Student: An arginine on a loop of this target, the Mos1 transposase HTH domain-containing protein from Rhynchophorus ferrugineus, sits among heavy-chain aspartates of an antibody Fv.

The target: MDKKEFRVLIKYCFLKGKNTVEAKTWLDAEFSDTAPRKSTIKDWYAKFRRDEMSTEDGERSGCPKEVAADDNI

The starting antibody: VH: EVQLVESGGGLVQPGGSLRLSCAASGYTFTDYDINWVRQAPGKGLEWVGDIDPKDGSTNYNQNFKDRFTISRDKSKNTAYLQMNSLRAEDTAVYYCARDPKYLSDYPSMDYWGQGTLVTVSS VL: DIQMTQSPSSLSASVGDRVTITCRASESIDDFDKNYLNWFQQKPGKAPKLLIYSASNLASGVPSRFSGSGSGTDFTLTISSLQPEDFATYYCHQDFMTSMAFGQGTKVEIK

This is the structural model for those sequences.
Amino acid sequence: MDKKEFRVLIKYCFLKGKNTVEAKTWLDAEFSDTAPRKSTIKDWYAKFRRDEMSTEDGERSGCPKEVAADDNI
Amino acid sequence: EVQLVESGGGLVQPGGSLRLSCAASGYTFTDYDINWVRQAPGKGLEWVGDIDPKDGSTNYNQNFKDRFTISRDKSKNTAYLQMNSLRAEDTAVYYCARDPKYLSDYPSMDYWGQGTLVTVSS
Amino acid sequence: DIQMTQSPSSLSASVGDRVTITCRASESIDDFDKNYLNWFQQKPGKAPKLLIYSASNLASGVPSRFSGSGSGTDFTLTISSLQPEDFATYYCHQDFMTSMAFGQGTKVEIK
């Protein structure tokens, strides 16, 4: 239940186009009381949207750091 | 019926401390976050912070993070705002409001307390 | 953080007038479905009262002369026929991010 692990799962939800209600519902079903708060999910969605806008000139995968290229490419 | 009641406001000197209470009733306390919002005289609304009453986790407006602490007591269905190192600009009516813990189609911030006045004056 | 800007800061109107208040978010406040934009009414000495949630949904007990519209960054509150009890200050509010924020308010006064 590492913060990095939840970040990856939330990014998956964002890339699949799930709204934050759907994302929260899925994470609660999998992790119960240890699932991220709704505010945490929304904050990550805002960050991923900003990142998506900054990388729109190139493609990014939903995978962890070693798959995602340096956005200076 | 859903009720939120703030208390603990009053007159305090600069540099002083004060603890506000938000007593909740008429709903399951751990199903809703509690938010603190303040309003200085003649000014707009300013979010102070929130607490998840189930596990006690909090978020703060960065302007207040080092001076204000939010806590709760589940056995009393009560959230608290501890304010330290108070300044004249902290003079405001302090409200608590609930926000649904689950991201369903429930309205946000649908019930507010009536507020408690904090006056910081020499 | 997301800044919320209302326009106008104040307006004077007569009973029966159509009133429009706008609110602009500094970045999008939607999650591909819902817009996390709320409207509150506040009368002097009273707590804010929720009018509109999710940009366009009327809160319980709110008269149908109130309506909300908009998406993404640009939102509008409309009062179709202003009533005496509608003279108040109105706030938009975003609860998309943890650091939620209110607009500066719009005071609606009797002409």
């Amino acid at each position: 239940m590492d913060k990095k692990e939840f970040r990856v799962l939330i990014k998956y939800c964002f890339l699949k186009g799930k709204n934050t209600v759907e994302a929260k519902t899925w994470l609660d079903a999998e992790f119960s009381d240890t699932a991220p708060r709704k505010s945490t999910i929304k904050d990550w969605y805002a960050k991923f949207r900003r990142d998506e806008m900054s990388t729109e000139d190139g493609e990014r995968s939903g995978c962890p750091k070693e798959v995602a290229a340096d956005d200076n490419i | 019926e859903v009720q939120l009641v703030e208390s603990g406001g009053g007159l305090v000197q600069p540099g002083g401390s004060l603890r506000l209470s938000c007593a909740a009733s008429g709903y399951t306390f751990t199903d809703y976050d509690i938010n603190w919002v303040r309003q200085a005289p003649g000014k707009g609304l300013e979010w102070v912070g929130d607490i998840d009453p189930k596990d006690g986790s909090t978020n703060y407006n960065q302007n207040f993070k080092d001076r204000f602490t939010i806590s709760r007591d589940k056995s009393k269905n009560t959230a608290y705002l501890q304010m330290n190192s108070l300044r004249a600009e902290d003079t405001a009516v302090y409200y608590c409001a609930r926000d649904p813990k689950y991201l369903s189609d429930y309205p946000s911030m649908d019930y507010w307390g009536q507020g408690t006045l904090v006056t910081v004056s020499s | 953080d997301i800044q919320m800007t209302q326009s106008p800061s104040s307006l004077s109107a007569s009973v029966g007038d159509r009133v429009t208040i706008t609110c602009r978010a500094s970045e999008s406040i939607d999650d591909f479905d819902k817009n996390y934009l709320n409207w509150f009414q506040q009368k002097p000495g009273k707590a804010p009262k929720l009018l509109i949630y999710s940009a366009s949904n009327l809160a319980s007990g709110v008269p149908s002369r109130f309506s909300g519209s908009g998406s993404g960054t640009d939102f509008t509150l409309t009062i179709s026929s202003l009533q005496p009890e509608d003279f108040a200050t109105y706030y938009c509010h975003q609860d998309f991010m943890t650091s939620m924020a209110f607009g500066q308010g719009t005071k609606v006064e009797i002409k």

Tutor: That is R37, numbering each chain sequentially. Every structure and binding effect here is inferred by computation, not observed. Each round modifies the template, the best design so far.

Student: Light-chain I29 grazes target R49. Is I to F at position 29 a gain or a loss?

Tutor: Seemingly neither; a predicted wash, so the template stays. The ring also only grazes R49, so its bulk probably adds little.

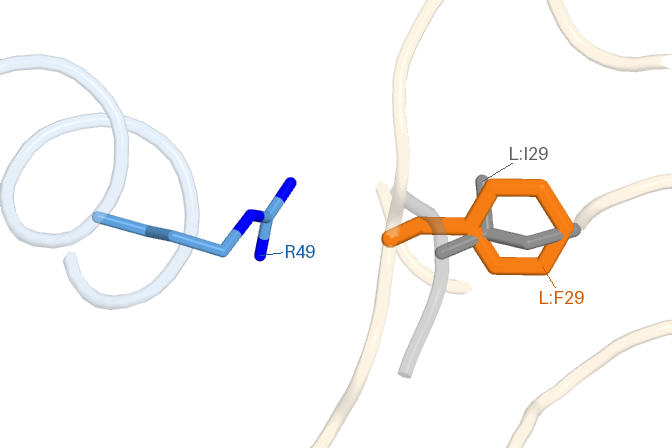
Light-chain I to F at position 29 near R49, with the old side chain gray, the new orange and the target blue. Only one of the repeated predictions is pictured each time, with dashes for its possible hydrogen bonds; the text goes by what most predictions agree on, which may be fewer bonds.

Student: Light-chain M97 rests on target A46, and T98 hydrogen-bonds to S39 and D43. Would M to R at position 97 with T to Y at position 98 bind less well?

Tutor: Yes, predictably so in the model, with no reliable pose. Larger residues may crowd this helix, though either replacement could be responsible.

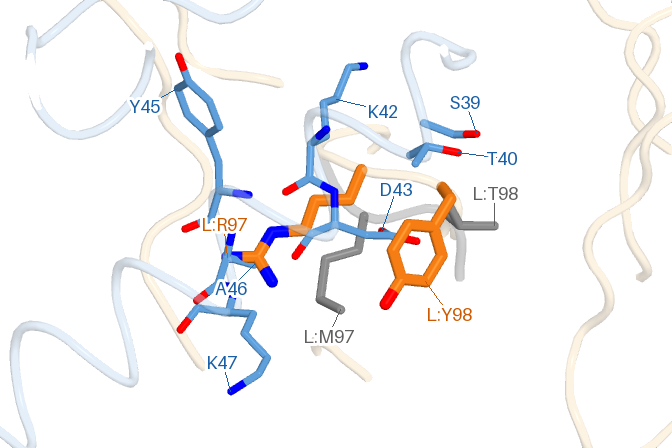
Light-chain M to R at position 97 and T to Y at position 98, overlaid on the template's pose near S39, D43 and A46.

Student: Heavy-chain S104 brushes target V21. Does S to M at position 104 hurt?

Tutor: Yes, predicted binding suffers. The pose becomes uncertain; perhaps methionine lacks room.

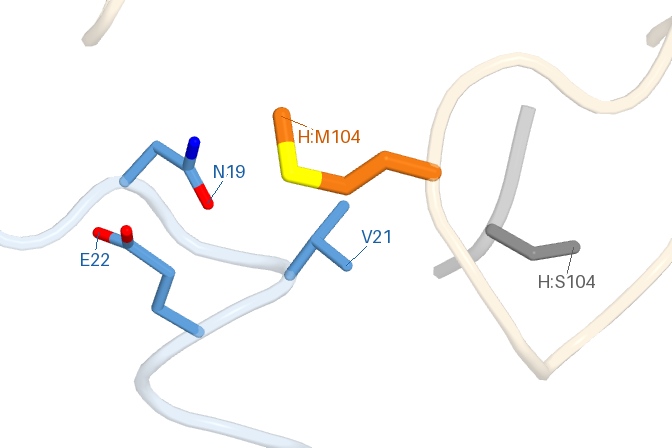
Heavy-chain S to M at position 104, overlaid on the template's pose near V21.

Student: Heavy-chain P100 hydrogen-bonds through its backbone to target K38. Is P to Y at position 100 worth synthesizing?

Tutor: No, it is expected to bind worse. No dependable pose emerges; proline's rigidity may hold that backbone in place.

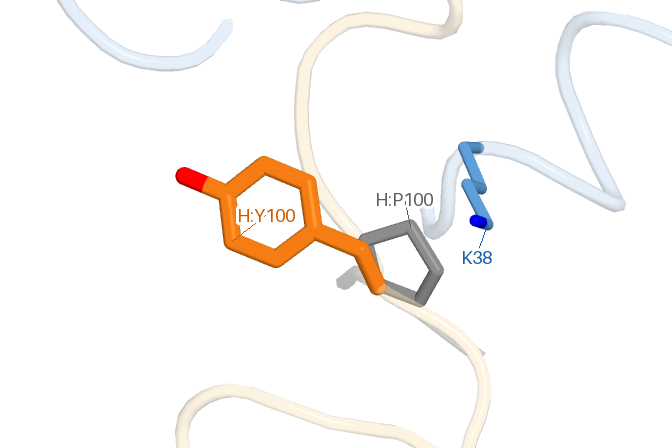
Heavy-chain P to Y at position 100, overlaid on the template's pose near K38.

Student: Light-chain D31 touches target N19 and hydrogen-bonds to T20. Better or worse after D to N at position 31?

Tutor: Better, by prediction, and this becomes the template. N31 lies against target Y45 instead, while light-chain D95 gains a salt bridge to K42 and heavy-chain S57 bonds to R37. A short acid may sit poorly beside T20.

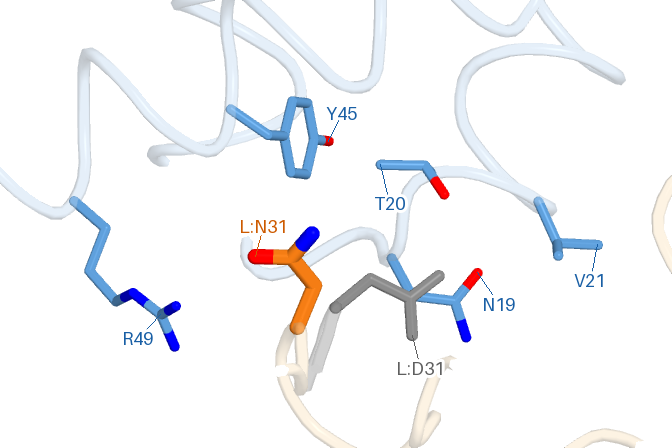
Light-chain D to N at position 31, with N19, T20 and Y45.

Student: Light-chain E27 forms a salt bridge with target R50. Does E to T at position 27 improve binding?

Tutor: No, computed binding is on a par, and the template stands. Threonine merely brushes R49, suggesting the bridge is dispensable.

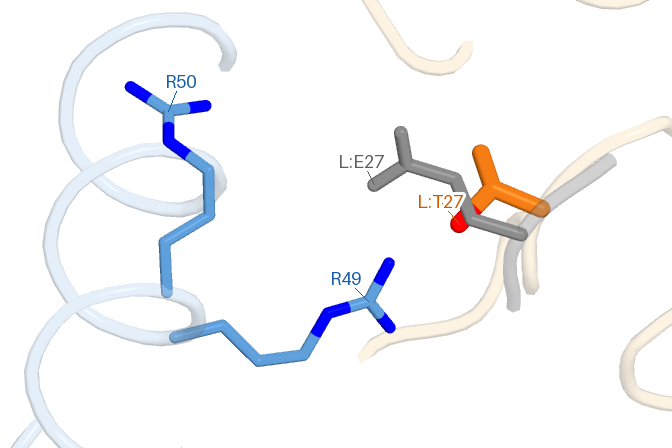
Light-chain E to T at position 27, with R49 and R50.

Student: Heavy-chain D105 skims target V21; light-chain Y36 hydrogen-bonds to T20 and touches K42. Gain or loss for D to I at position 105 with Y to N at position 36?

Tutor: A large predicted loss, without a trustworthy pose. Asparagine probably cannot match tyrosine's reach, but neither replacement is isolated.

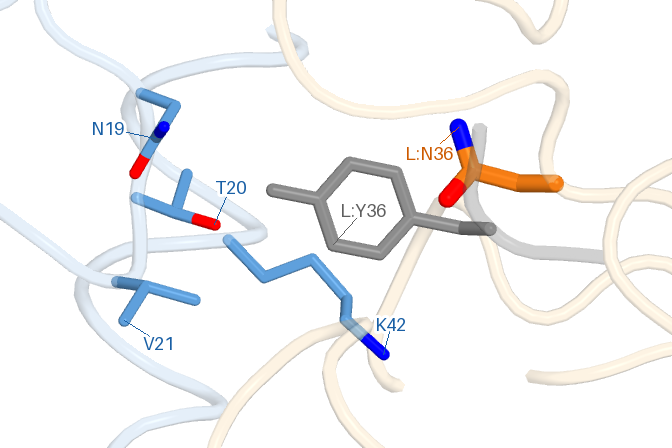
Light-chain Y to N at position 36, with T20 and K42.

Student: Heavy-chain N59 hydrogen-bonds to target S39. Would N to L at position 59 bind less well, combined with light-chain E to R at position 27 and Y to L at position 36, the R50 and T20 partners?

Tutor: Yes, far less well in the model, with no settled pose. Leucines cannot make those side-chain hydrogen bonds, and arginine may repel R50; any of these could contribute.

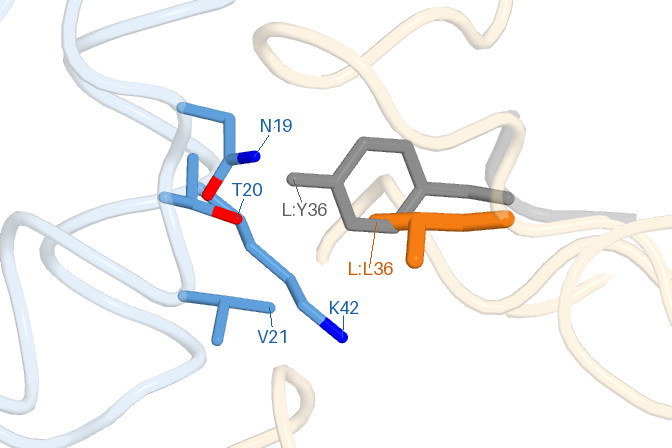
Light-chain Y to L at position 36, overlaid on the template's pose near T20 and K42.

Student: Heavy-chain S57 bonds to target R37, while light-chain E27 meets R50 and N31 meets Y45. Does it hurt to combine S to N at position 57, E to T at position 27 and N to D at position 31?

Tutor: Yes, predicted binding suffers badly, and the pose is unresolved. T27 alone looks neutral, so suspicion falls on the restored aspartate, N57 or the combination.

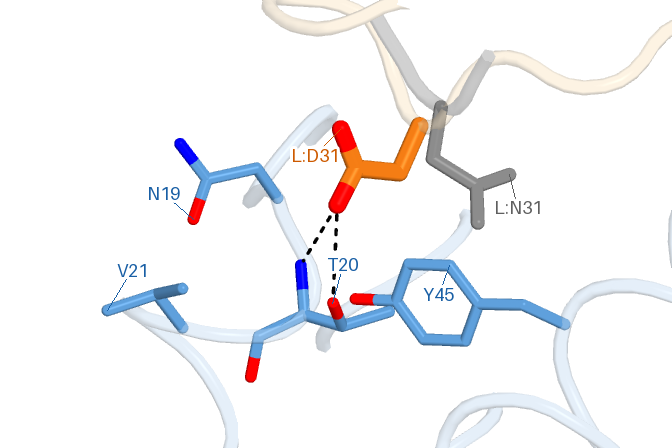
Light-chain N to D at position 31, with T20 and Y45.

Student: Heavy-chain D99 pairs with target K38; light-chain N31 touches Y45, and F32 covers F14, G17 through N19, and Y45. Are D to E at position 99, N to E at position 31 and F to M at position 32 together worth making?

Tutor: Yes, predicted binding is far better, giving a new template. E99 keeps the K38 bridge, E31 adds one to R49, and M32 hydrogen-bonds through its backbone to N19. Light-chain E27, S28 and D30 lose their bonds to R50 and R49. Glutamate's reach plausibly helps, though the credit is shared.

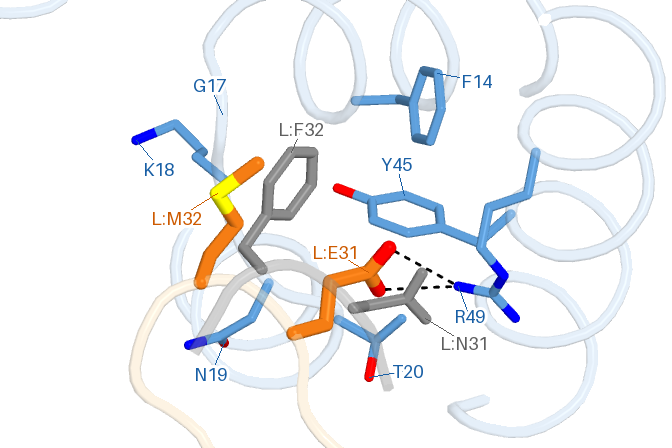
Light-chain N to E at position 31 and F to M at position 32, with N19, Y45 and R49.

Student: Light-chain T98 still bonds to target S39 and D43. Better or worse after T to R at position 98?

Tutor: Much worse, the model suggests. The pose shifts, and arginine forms salt bridges with target D28 and D33. These apparently cannot replace threonine's close fit.

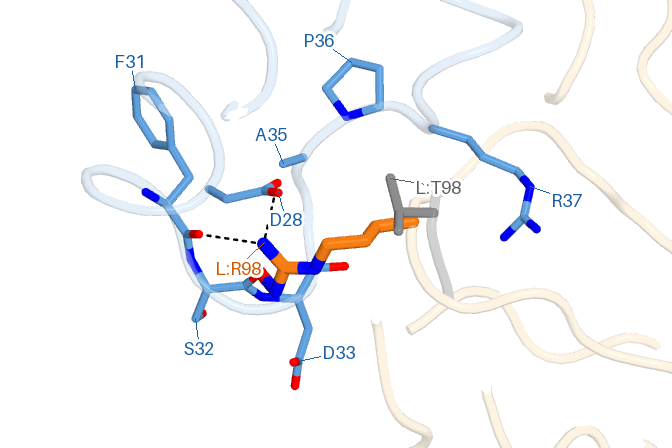
Light-chain T to R at position 98, with the old binder overlaid on the new pose near D28 and D33.

Student: Heavy-chain L103 has no steady contact; light-chain F96 leans on target R49. Does L to N at position 103 with F to L at position 96 improve binding?

Tutor: Yes, predicted binding improves, and both enter the template. N103 has no steady contact either, and L96 just skims K42 and R49. However, light-chain E31 now packs against R49, and M32 against F14 and Y45. Perhaps removing the ring lets them settle.

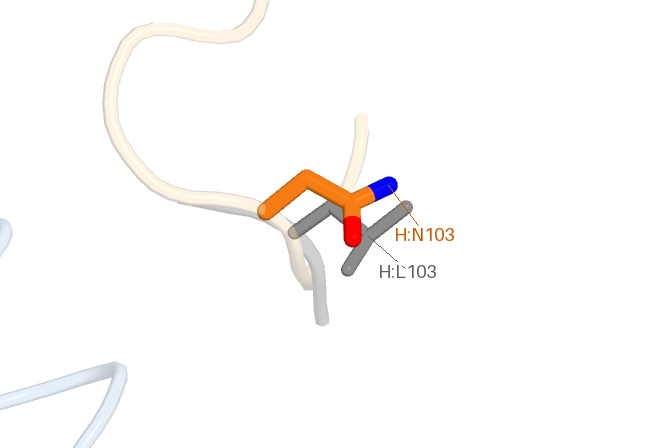
Heavy-chain L to N at position 103, with no target residue close enough to draw.

Student: Heavy-chain Y102 rests on target D28, and D105 skims V21; light-chain K34 touches N19 and V21. Gain or loss for Y to G at position 102, D to S at position 105 and K to Q at position 34?

Tutor: A computed wash, leaving the template unchanged. Q34 keeps lysine's contacts, G102 grazes K24, D28 and K38, and S105 has no steady partner. Heavy-chain K54 and N103 gain hydrogen bonds, possibly offsetting the lost packing.

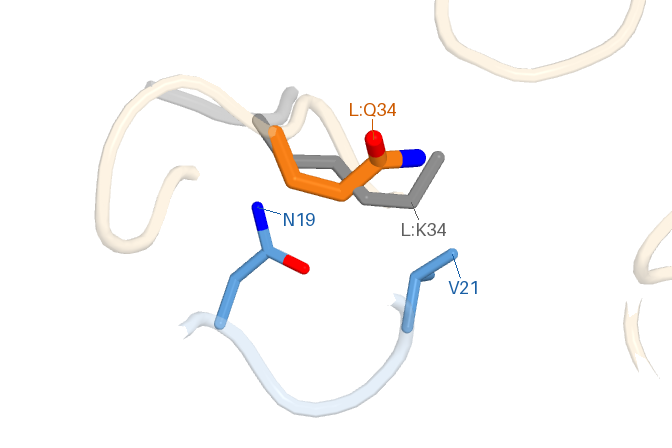
Light-chain K to Q at position 34, with N19 and V21.

Student: Light-chain E31 packs against target Y45 and R49, forming a salt bridge with the latter. Would E to M at position 31 bind less well?

Tutor: Yes, that is the prediction. Methionine keeps the packing but loses the bridge, and M32 loses its N19 bond. Light-chain E27, S28 and D30 regain their bonds, yet a charge that reaches R49 seems more valuable.

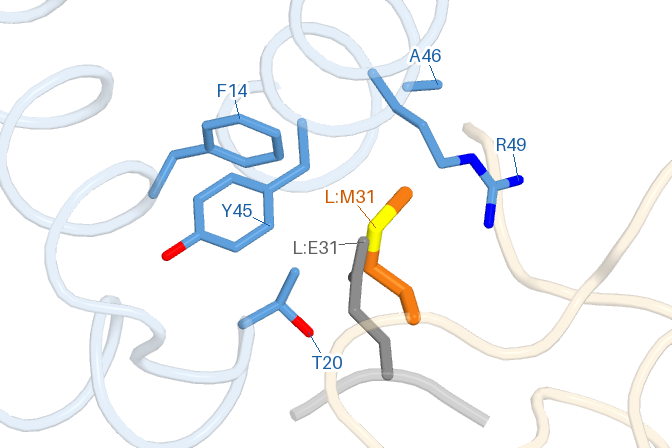
Light-chain E to M at position 31, with Y45 and R49.

Student: Light-chain L96 skims target K42 and R49. Does L to I at position 96 hurt?

Tutor: Yes, modelled binding suffers. Isoleucine packs against R49, and heavy-chain N103 gains bonds to V21 and T25, so the contacts do not explain the decline.

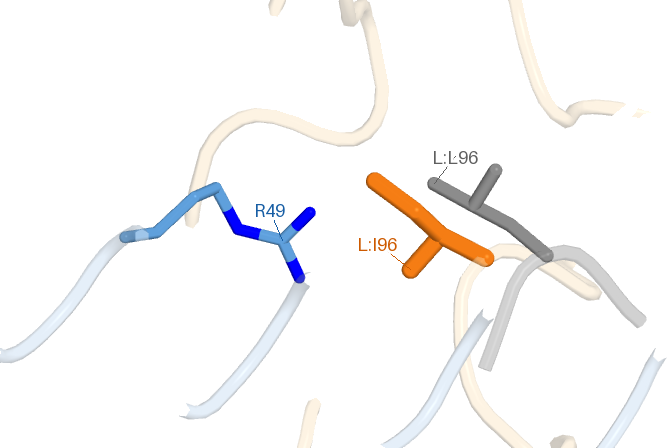
Light-chain L to I at position 96, with R49.

Student: At that same spot beside target K42 and R49, is light-chain L to S at position 96 worth synthesizing?

Tutor: No, it is expected to bind far worse, with no credible pose. Leucine's particular shape and nonpolar bulk may support the loop.

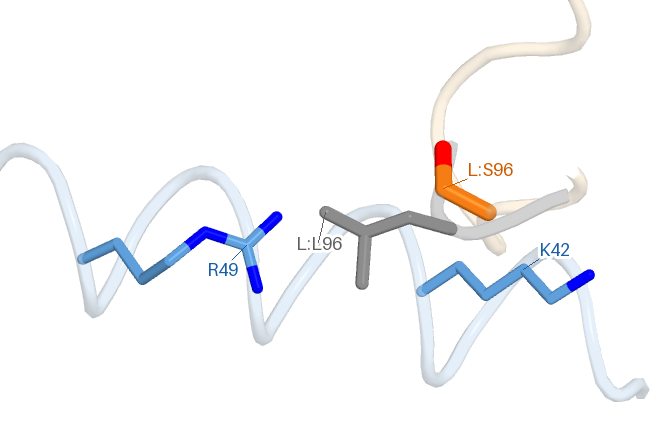
Light-chain L to S at position 96, overlaid on the template's pose near K42 and R49.

Student: Which design comes out best, and what does this target want?

Tutor: The round twelve template, predicted to bind far better than the start, with a confidently modelled interface. It carries heavy-chain E99 and N103, and light-chain E31, M32 and L96.

Its sequence: VH: EVQLVESGGGLVQPGGSLRLSCAASGYTFTDYDINWVRQAPGKGLEWVGDIDPKDGSTNYNQNFKDRFTISRDKSKNTAYLQMNSLRAEDTAVYYCAREPKYNSDYPSMDYWGQGTLVTVSS VL: DIQMTQSPSSLSASVGDRVTITCRASESIDEMDKNYLNWFQQKPGKAPKLLIYSASNLASGVPSRFSGSGSGTDFTLTISSLQPEDFATYYCHQDLMTSMAFGQGTKVEIK

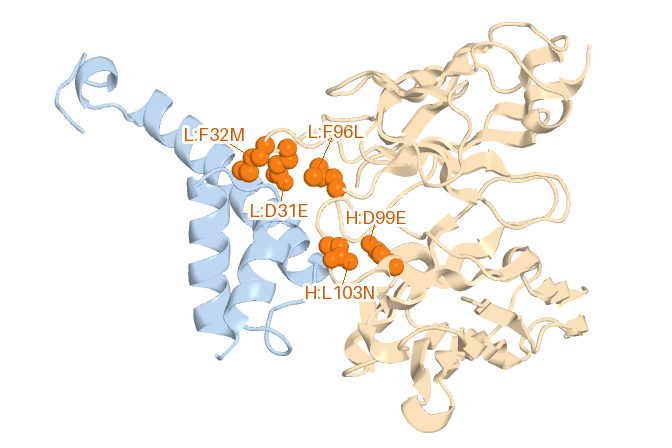
The final complex, with the target pale blue, the antibody pale orange and changed side chains as orange spheres.

Tutor: The predictions favor acids facing the target's basic residues: heavy-chain D33, D50 and D52 around R37, heavy-chain E99 at K38, and light-chain E31 reaching R49. On the light chain, they favor M32 lying over target F14 and Y45, Y36 bonding to T20, a compact T98 bonding to S39 and D43, and leucine at position 96.

They discourage aspartate or methionine at light-chain 31, isoleucine or serine at 96, and bulk at 98, as well as tyrosine at heavy-chain 100 and methionine at 104. Extra contacts alone do not ensure better predicted binding.